# A minibinder on the active-site face of a thioredoxin

The surface covered here surrounds the active-site motif of a thioredoxin family protein from Pseudomonadota. It is made of loops and helical turns, with a tryptophan among nonpolar and charged side chains. The binder is an 84-residue miniprotein. All structures and binding effects described are computed, and none has been measured.

Target sequence: MSKIRTITGENFPKAVTERDGVTVVRFWAEWCAPCRRLEPLYKEIAGELGDRVAFGDVNIDAAPDVAGSLGVRSIPTIIIFKDGKPVDGLVGLAAKSQYTAKIESFL

Starting binder: SYSAREQIELFVRVAPPDFPESILRLMERAANAGDGERERLLKEALAEVERRKKTSDDKIQAEGLARGIRQLIRKLRAERRARQ

Predicted structure:
């Protein structure tokens, strides 16, 4: 069963920048209603792709430094990393298939 | 470097379009204020969140906001103590 990892500034290197392959990171906050609407879709995607893709979450209230250093300008946002480097992302709430197609394009 | 002011600036930058405008304005003012006024404005924003929570259709948003602002106030106070 795939697991979405909680990412902070402390584990960001090991969870993201030092990891080979595709890693997806969602940026969210409790007060962000569209972020909460994305959450069930994100869990479904992580369940379907979790054997090929690492998935993580950044709560921007808990780890504002991670969001700031990556230049996050709105939430929800996902950023797709390949071999530790940001290669693409999606800003805002989108259809599940848009997330899946974009992530799979880097596999 | 991670500070209370920088965290307030991030909050203002990333707030979604449906965010309560009165709270966003107070947070914007807090981001631009001097140290003494910043805490007062954060307390005013928290009070507004607590008032809205009583009648809010989205209590999860209100609770998350209140928790986040309380954390900012604690962080701001800790920063002041470190300077004394």
């Amino acid at each position: 069963m795939s697991k979405i990892r909680t990412i902070t500034g402390e584990n960001f290197p090991k969870a993201v920048t030092e990891r080979d392959g595709v890693t997806v990171v969602r940026f969210w906050a409790e007060w962000c209603a569209p972020c909460r609407r994305l959450e069930p879709l994100y869990k479904e995607i992580a369940g379907e792709l979790g054997d090929r893709v690492a998935f993580g979450d950044v709560n921007i209230d808990a780890a504002p430094d991670v969001a700031g250093s990556l230049g996050v300008r709105s939430i929800p946002t996902i950023i797709i990393f390949k071999d530790g480097k940001p290669v693409d992302g999606l800003v805002g709430l989108a259809a599940k298939s848009q997330y899946t197609a974009k992530i799979e394009s880097f596999l | 470097s991670y500070s209370a002011r920088e965290q307030i600036e991030l909050f203002v930058r990333v707030a979604p379009p449906d965010f309560p405008e009165s709270i966003l304005r107070l947070m914007e003012r807090a981001a631009n204020a001097g140290d003494g006024e910043r805490e007062r404005l954060l307390k005013e924003a928290l009070a507004e969140v607590e008032r809205r929570k009583k009648t809010s259709d989205d209590k999860i948003q209100a609770e998350g906001l209140a928790r986040g602002i309380r954390q900012l106030i604690r962080k701001l106070r800790a920063e002041r103590r470190a300077r004394q």

Each variant is built from the reference, the best design so far, and compared with it. Residues belong to the binder unless marked as the target's.

## The two contact helices and the loop after helix 1

What happens with Phe11→Met in helix 1 and Ile60→Ala in helix 4?

Result: Predicted binding is stronger, and this variant becomes the reference. Met11 takes over the packing on target Trp31, and Ala60 still meets target Arg36. Leu10 gains contact with target Ile60, while Val14 leaves target Trp31. This comparison cannot divide the credit between the mutations.

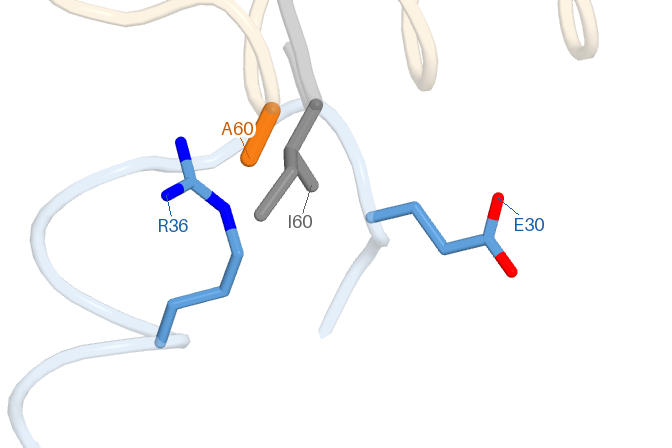
Ile60→Ala near target Glu30 and Arg36, with the old side chain gray, the new one orange and target residues blue. Only one of the repeated predictions is pictured each time, with dashes for its possible hydrogen bonds; only those that persist from model to model count as bonds in the text.

How does Ala15→Leu, in the loop after helix 1, fare?

Result: The variant is predicted to bind much more weakly. Ala15 only grazes target Trp31, and with leucine no reliable binding pose emerges. The position probably lacks room for a larger side chain.

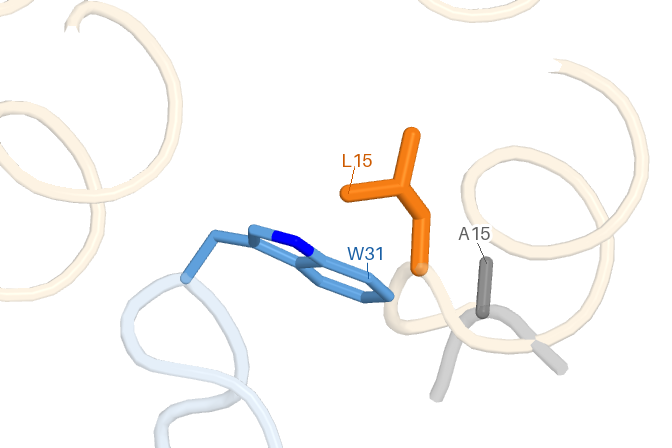
Ala15→Leu, laid onto the earlier pose, beside target Trp31.

What if Met11→Phe restores the original residue?

Result: The calculation disfavors it, so Met11 stays. Both side chains rest on target Trp31, but phenylalanine costs Leu10 its contact with target Ile60. This isolates a benefit of methionine, whose flexible chain may fit against the tryptophan better than a rigid ring does.

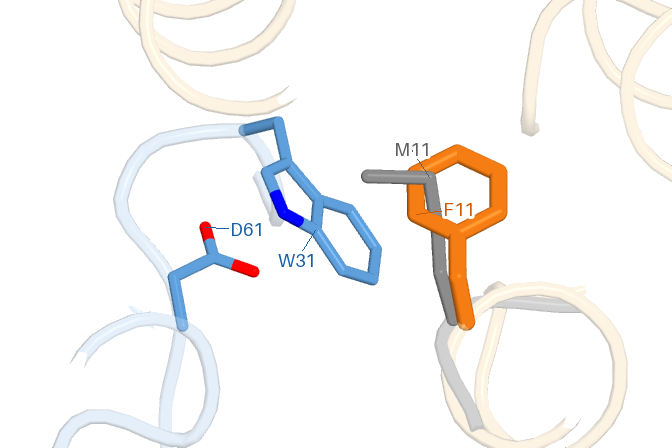
Met11→Phe near target Trp31 and Asp61.

What about Asp18→Trp in the loop with Gly64→Asn in helix 4?

Result: Predicted binding is far weaker. In the reference, Asp18 skims target Ala33 and Pro34, and Gly64 skims target Glu30 and Trp31. The variant has no dependable pose, and either enlarged residue could be crowding the interface.

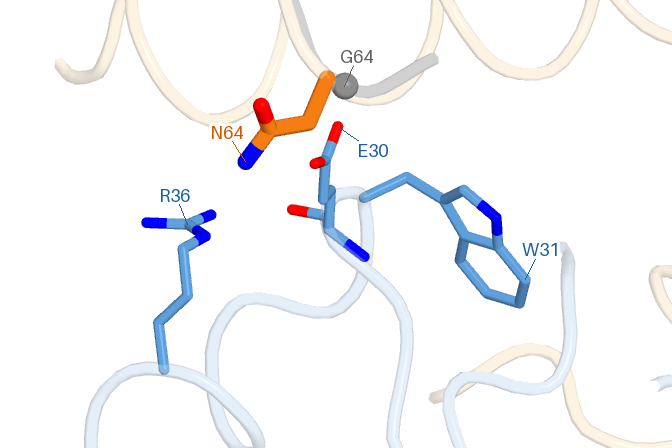
Gly64→Asn, laid onto the earlier pose, near target Glu30, Trp31 and Arg36.

What comes of pairing Arg13→Gln in helix 1 with Ala15→Leu?

Result: The pair is strongly disfavored by the calculation. Arg13 lies against target Arg73, so glutamine might ease repulsion between like charges, but no convincing pose is found. Leu15 has the same effect alone, so this says little about Gln13.

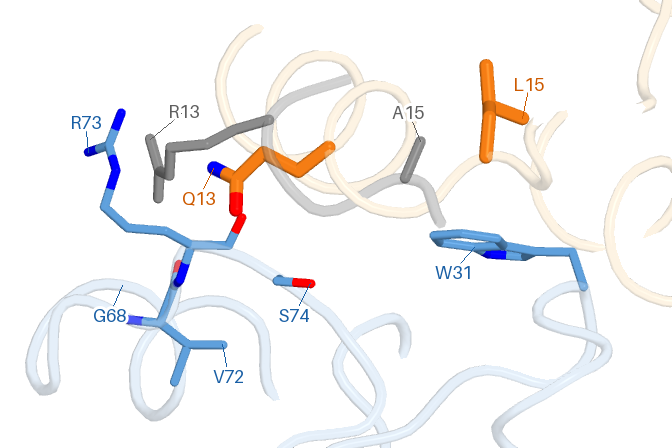
Arg13→Gln and Ala15→Leu, laid onto the earlier pose, near target Trp31, Val72 and Arg73.

## Helix 4

How do Leu65→His and Arg67→Lys fare together?

Result: This variant is predicted to bind far more weakly. In the reference, Leu65 packs on target Trp31 and Arg67 forms a salt bridge with target Glu30. Both contacts are altered at once and the pose becomes uncertain, so neither mutation can be singled out.

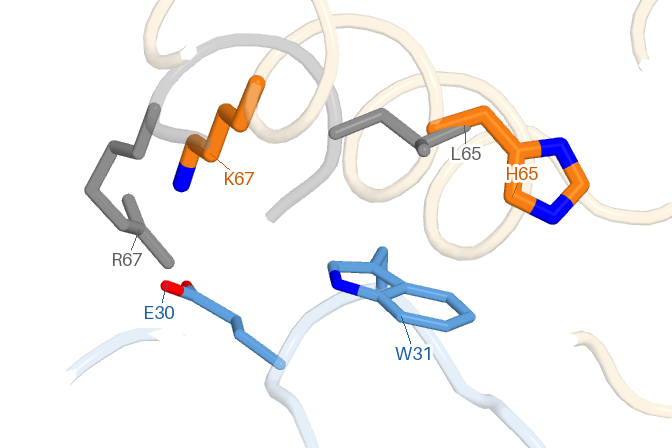
Arg67→Lys and Leu65→His near target Glu30 and Trp31.

What does Gly68→Arg do?

Result: The variant is predicted to bind much more tightly and becomes the reference. Glycine makes no steady contact, whereas arginine packs on target Trp31 and forms a salt bridge with target Asp61. Its long chain and charged tip seem well matched to an aromatic ring beside an acid.

Elsewhere, Asp18 gains a salt bridge with target Arg37, and Val14 returns to target Trp31. Gln7 loses its hydrogen bond to the backbone of target Asp61, Leu10 leaves target Ala67, and Arg13 draws away from target Arg73.

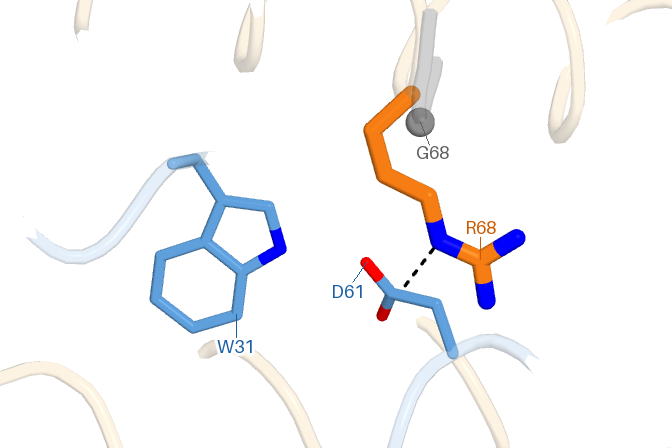
Gly68→Arg beside target Trp31 and Asp61.

## The N-terminus, helix 1 and its loop

What follows from Tyr2→Ile, near the N-terminus, with Asp18→Met?

Result: Predicted binding is weaker. Tyr2 covers target Pro64 and Asp65, but isoleucine reaches only the proline. Uncharged Met18 gives up the salt bridge with target Arg37 and finds no steady replacement. Either loss could matter.

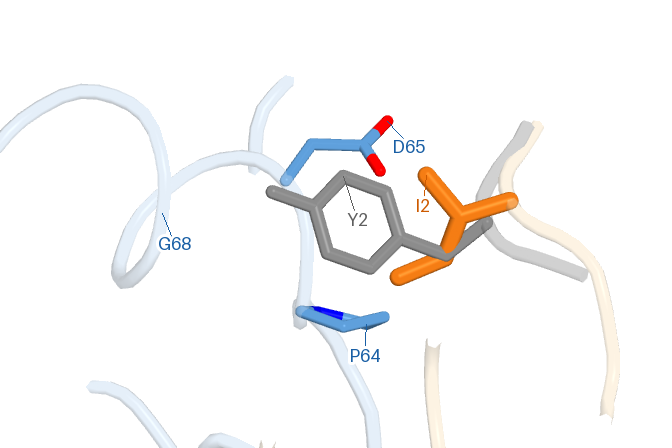
Tyr2→Ile near target Pro64, Asp65 and Gly68.

How are the conservative loop mutations Asp18→Glu and Phe19→Tyr received?

Result: The calculation strongly disfavors them. Glu18 keeps the charge but loses the salt bridge, only brushing target Pro34 and Arg37. Tyr19 retains the packing on target Trp31 and adds a hydrogen bond to its backbone, and Pro16 also settles against that tryptophan. Added contacts evidently do not guarantee a better design, though the responsible mutation is unresolved.

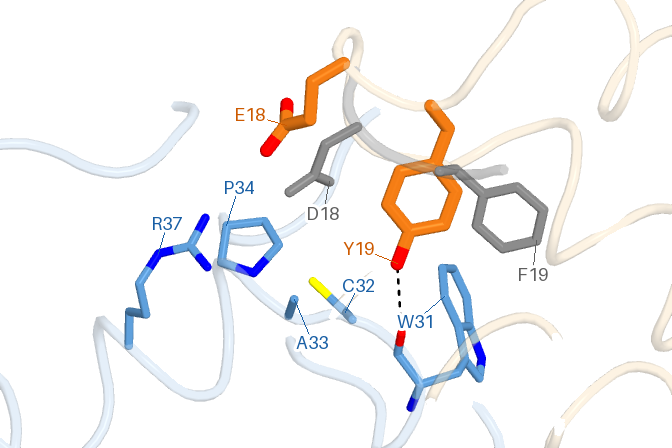
Asp18→Glu and Phe19→Tyr near target Trp31, Pro34 and Arg37.

What happens in helix 1 with Gln7→Val and Met11→Val?

Result: Predicted binding is much weaker. Val7 loses glutamine's contact with target Pro64. Val11 still touches target Trp31, but Arg68 no longer does, and Leu10 leaves target Ile60. New packing of Arg13 on target Arg73 and Pro16 on target Trp31 does not compensate. Short, branched valines may lack the reach, and they also suit helices poorly.

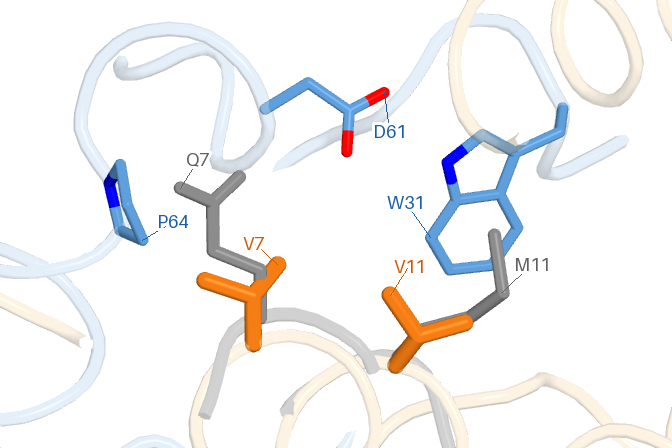
Met11→Val and Gln7→Val near target Trp31, Asp61 and Pro64.

What about Tyr2→Phe with Arg13→Phe?

Result: This variant is predicted to bind more weakly. Phe2 keeps tyrosine's contacts with target Pro64 and Asp65, and Phe13 packs on target Arg73, which Arg13 only grazes. The contacts offer no clear explanation.

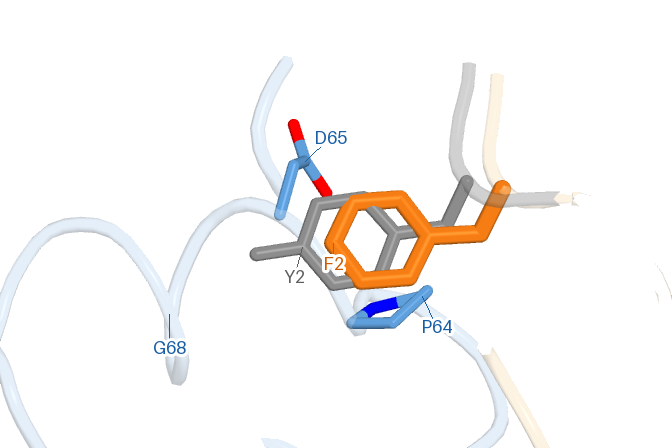
Tyr2→Phe near target Pro64, Asp65 and Gly68.

How does Val14→Tyr, in helix 1, compare?

Result: It is heavily disfavored by the calculation. Val14 nestles against target Trp31 and the stretch from Val72 to Ile75, forming a backbone-to-backbone hydrogen bond with target Ile75. Tyrosine loses that bond and the packing on target Trp31 and Ser74, instead reaching target Ile60 and hydrogen-bonding to the backbone of target Val72. Tyr2 and Leu10 also lose contacts, although Asp58 gains a salt bridge with target Arg37. The large ring probably shifts the helix out of place.

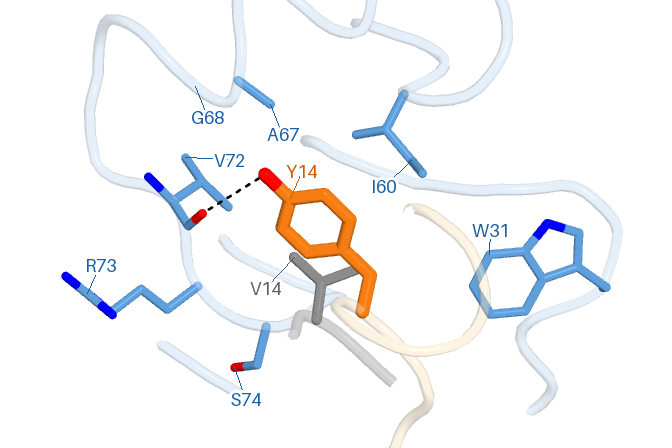
Val14→Tyr among target Trp31, Ile60, Val72, Arg73 and Ser74.

What do Tyr2→Leu and Arg13→Gln do together?

Result: Predicted binding is about the same, and the reference stands. Leu2 still covers target Pro64 and Asp65. Gln13 hydrogen-bonds to the backbone of target Val72 and packs on target Arg73, while Leu10 leaves target Ile60. Gains and losses may cancel.

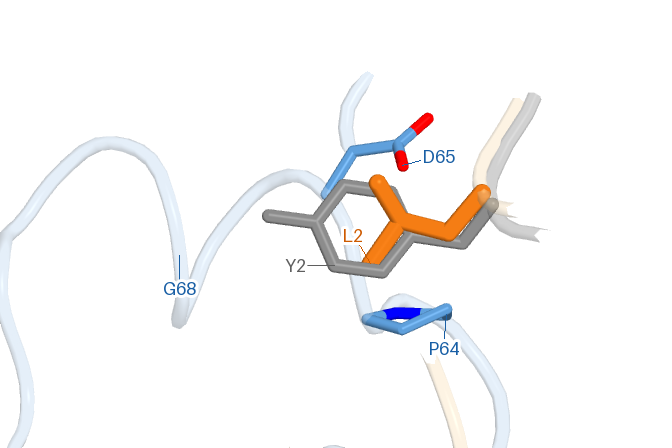
Tyr2→Leu near target Pro64, Asp65 and Gly68.

## The flanks of target Trp31 and the interface rim

What about Arg13→Lys in helix 1 with Leu65→Glu in helix 4?

Result: The calculation finds little difference, so neither is kept. Lys13 rests on target Arg73, and Glu65 packs on target Trp31 as leucine does. Glutamate's methylene groups may supply enough nonpolar surface.

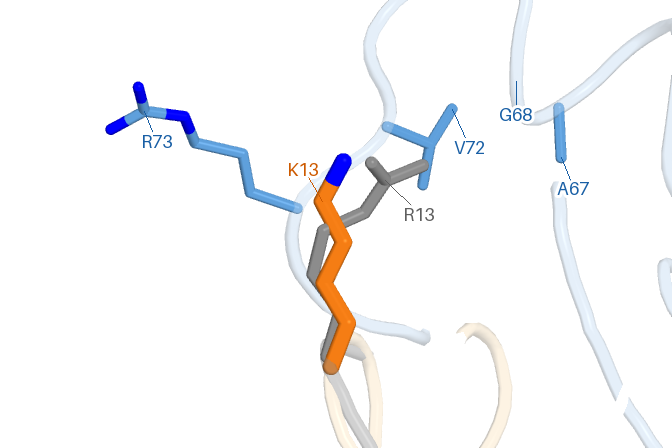
Arg13→Lys near target Ala67, Gly68, Val72 and Arg73.

How does the loop take Ala15→Glu?

Result: Predicted binding is far weaker. Like alanine, glutamate scarcely meets target Trp31. Pro16 moves onto that tryptophan, while Asp18 loses its salt bridge with target Arg37 and Leu10 leaves target Ile60. Together with Leu15, this suggests that larger residues here disturb the loop's placement.

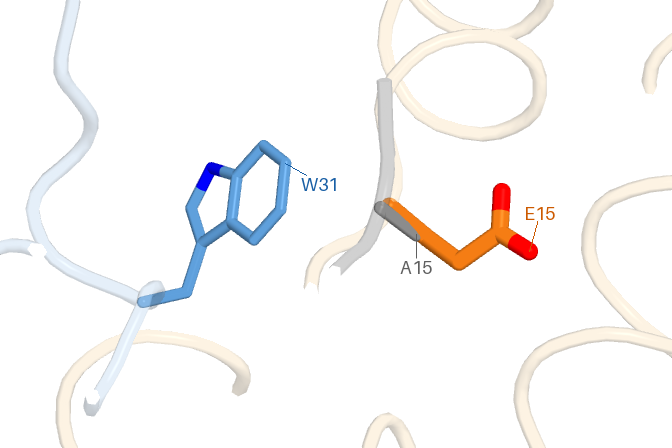
Ala15→Glu beside target Trp31.

What follows from Tyr2→His with Met11→Ser?

Result: The variant is predicted to bind much more weakly. His2 preserves the contacts with target Pro64 and Asp65, but small, polar Ser11 only skims target Trp31 and Asp61. Losing methionine's packing is the likelier cause, though it is not isolated.

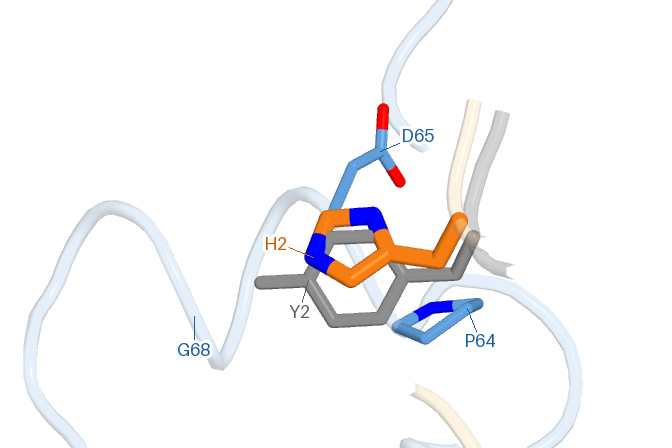
Tyr2→His near target Pro64, Asp65 and Gly68.

What does Leu65→Tyr do in helix 4?

Result: The calculation strongly disfavors it. Tyrosine still packs on target Trp31, but Gln61 loses its hydrogen bond to that residue's backbone. Since the variant with Glu65 is tolerated, ring bulk seems a likelier problem than polarity.

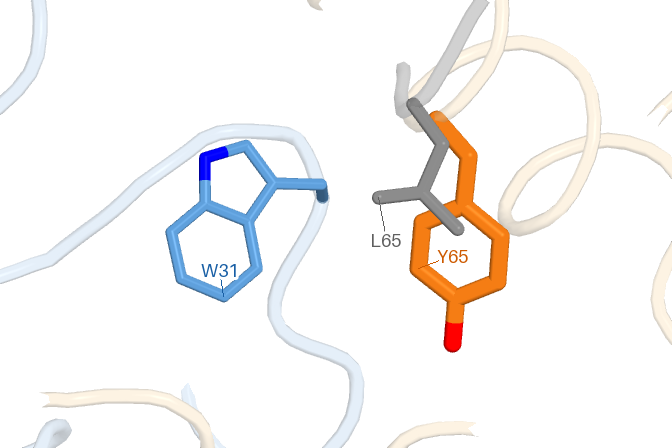
Leu65→Tyr beside target Trp31.

How does Arg13→Gln fare with Gly64→Ala?

Result: Predicted binding is stronger, and this variant becomes the reference. Gln13 hydrogen-bonds to the backbone of target Val72. Ala64 packs on target Glu30 and Trp31, which glycine only grazes, while Val14 leaves the tryptophan. Alanine may fill a small gap and steady the helix. Gln13 brings no net gain when paired with Leu2, which hints that Ala64 matters, but neither is tested alone.

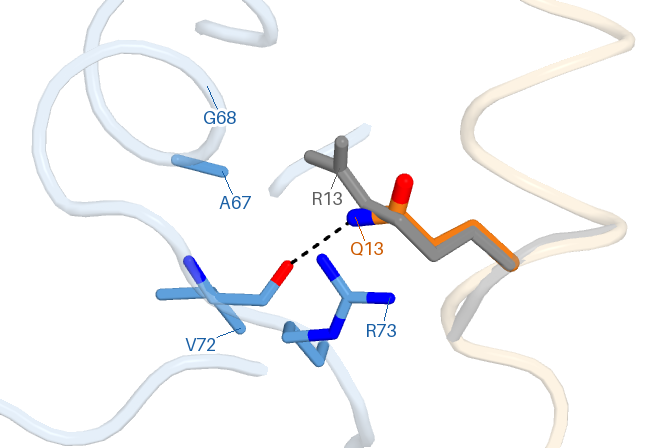
Arg13→Gln near target Ala67, Gly68, Val72 and Arg73.

What does Tyr2→Phe do by itself?

Result: Predicted binding is essentially unchanged, and Tyr2 stays. Both rings cover target Pro64 and Asp65, so the hydroxyl seems dispensable. This points to Phe13 as the cost in the earlier pairing, although the reference has since changed.

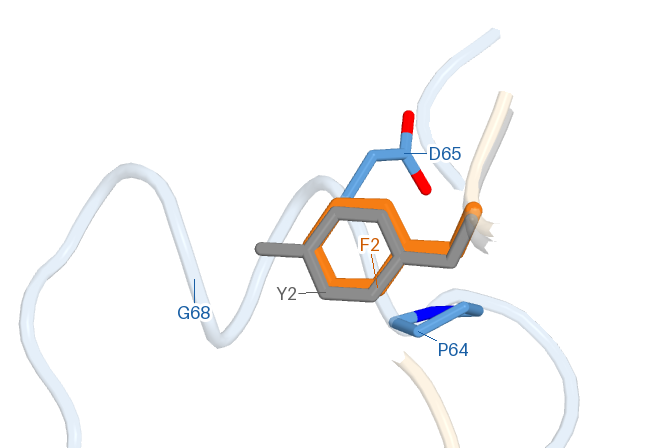
Tyr2→Phe near target Pro64, Asp65 and Gly68.

## The whole interface

The best design carries Phe11→Met, Arg13→Gln, Ile60→Ala, Gly64→Ala and Gly68→Arg. It is predicted to bind much more tightly than the start, with a confidently modelled interface.

Final binder: SYSAREQIELMVQVAPPDFPESILRLMERAANAGDGERERLLKEALAEVERRKKTSDDKAQAEALARRIRQLIRKLRAERRARQ

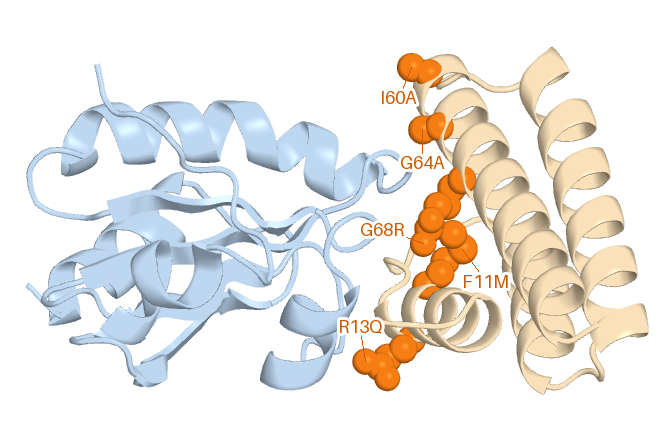
The final complex, with the target pale blue, the binder pale orange and side chains that differ from the start as orange spheres.

The predictions favor a binder that surrounds target Trp31 with well-fitted side chains: flexible Met11, Phe19, small Ala64, Leu65 and Arg68. Arg68, which also pairs with target Asp61, gives the clearest gain from a single mutation. Salt bridges line the edges, joining Asp18 to target Arg37, Asp58 to target Arg36 and Arg67 to target Glu30, though none is tested alone.

Along the target's Val72–Ile75 loop, the calculation favors compact Val14 and its backbone hydrogen bond, with Gln13 bonding alongside. Leu10 covers target Ile60 and Pro64, and Gln7 also meets that proline. Position 2 appears tolerant, with tyrosine, phenylalanine or leucine spanning target Pro64 and Asp65.

The predictions argue against aromatic rings at positions 11, 14 and 65, and against enlarging Ala15. Less certainly, because these mutations come in pairs, they also discourage shortening Met11 or replacing Asp18.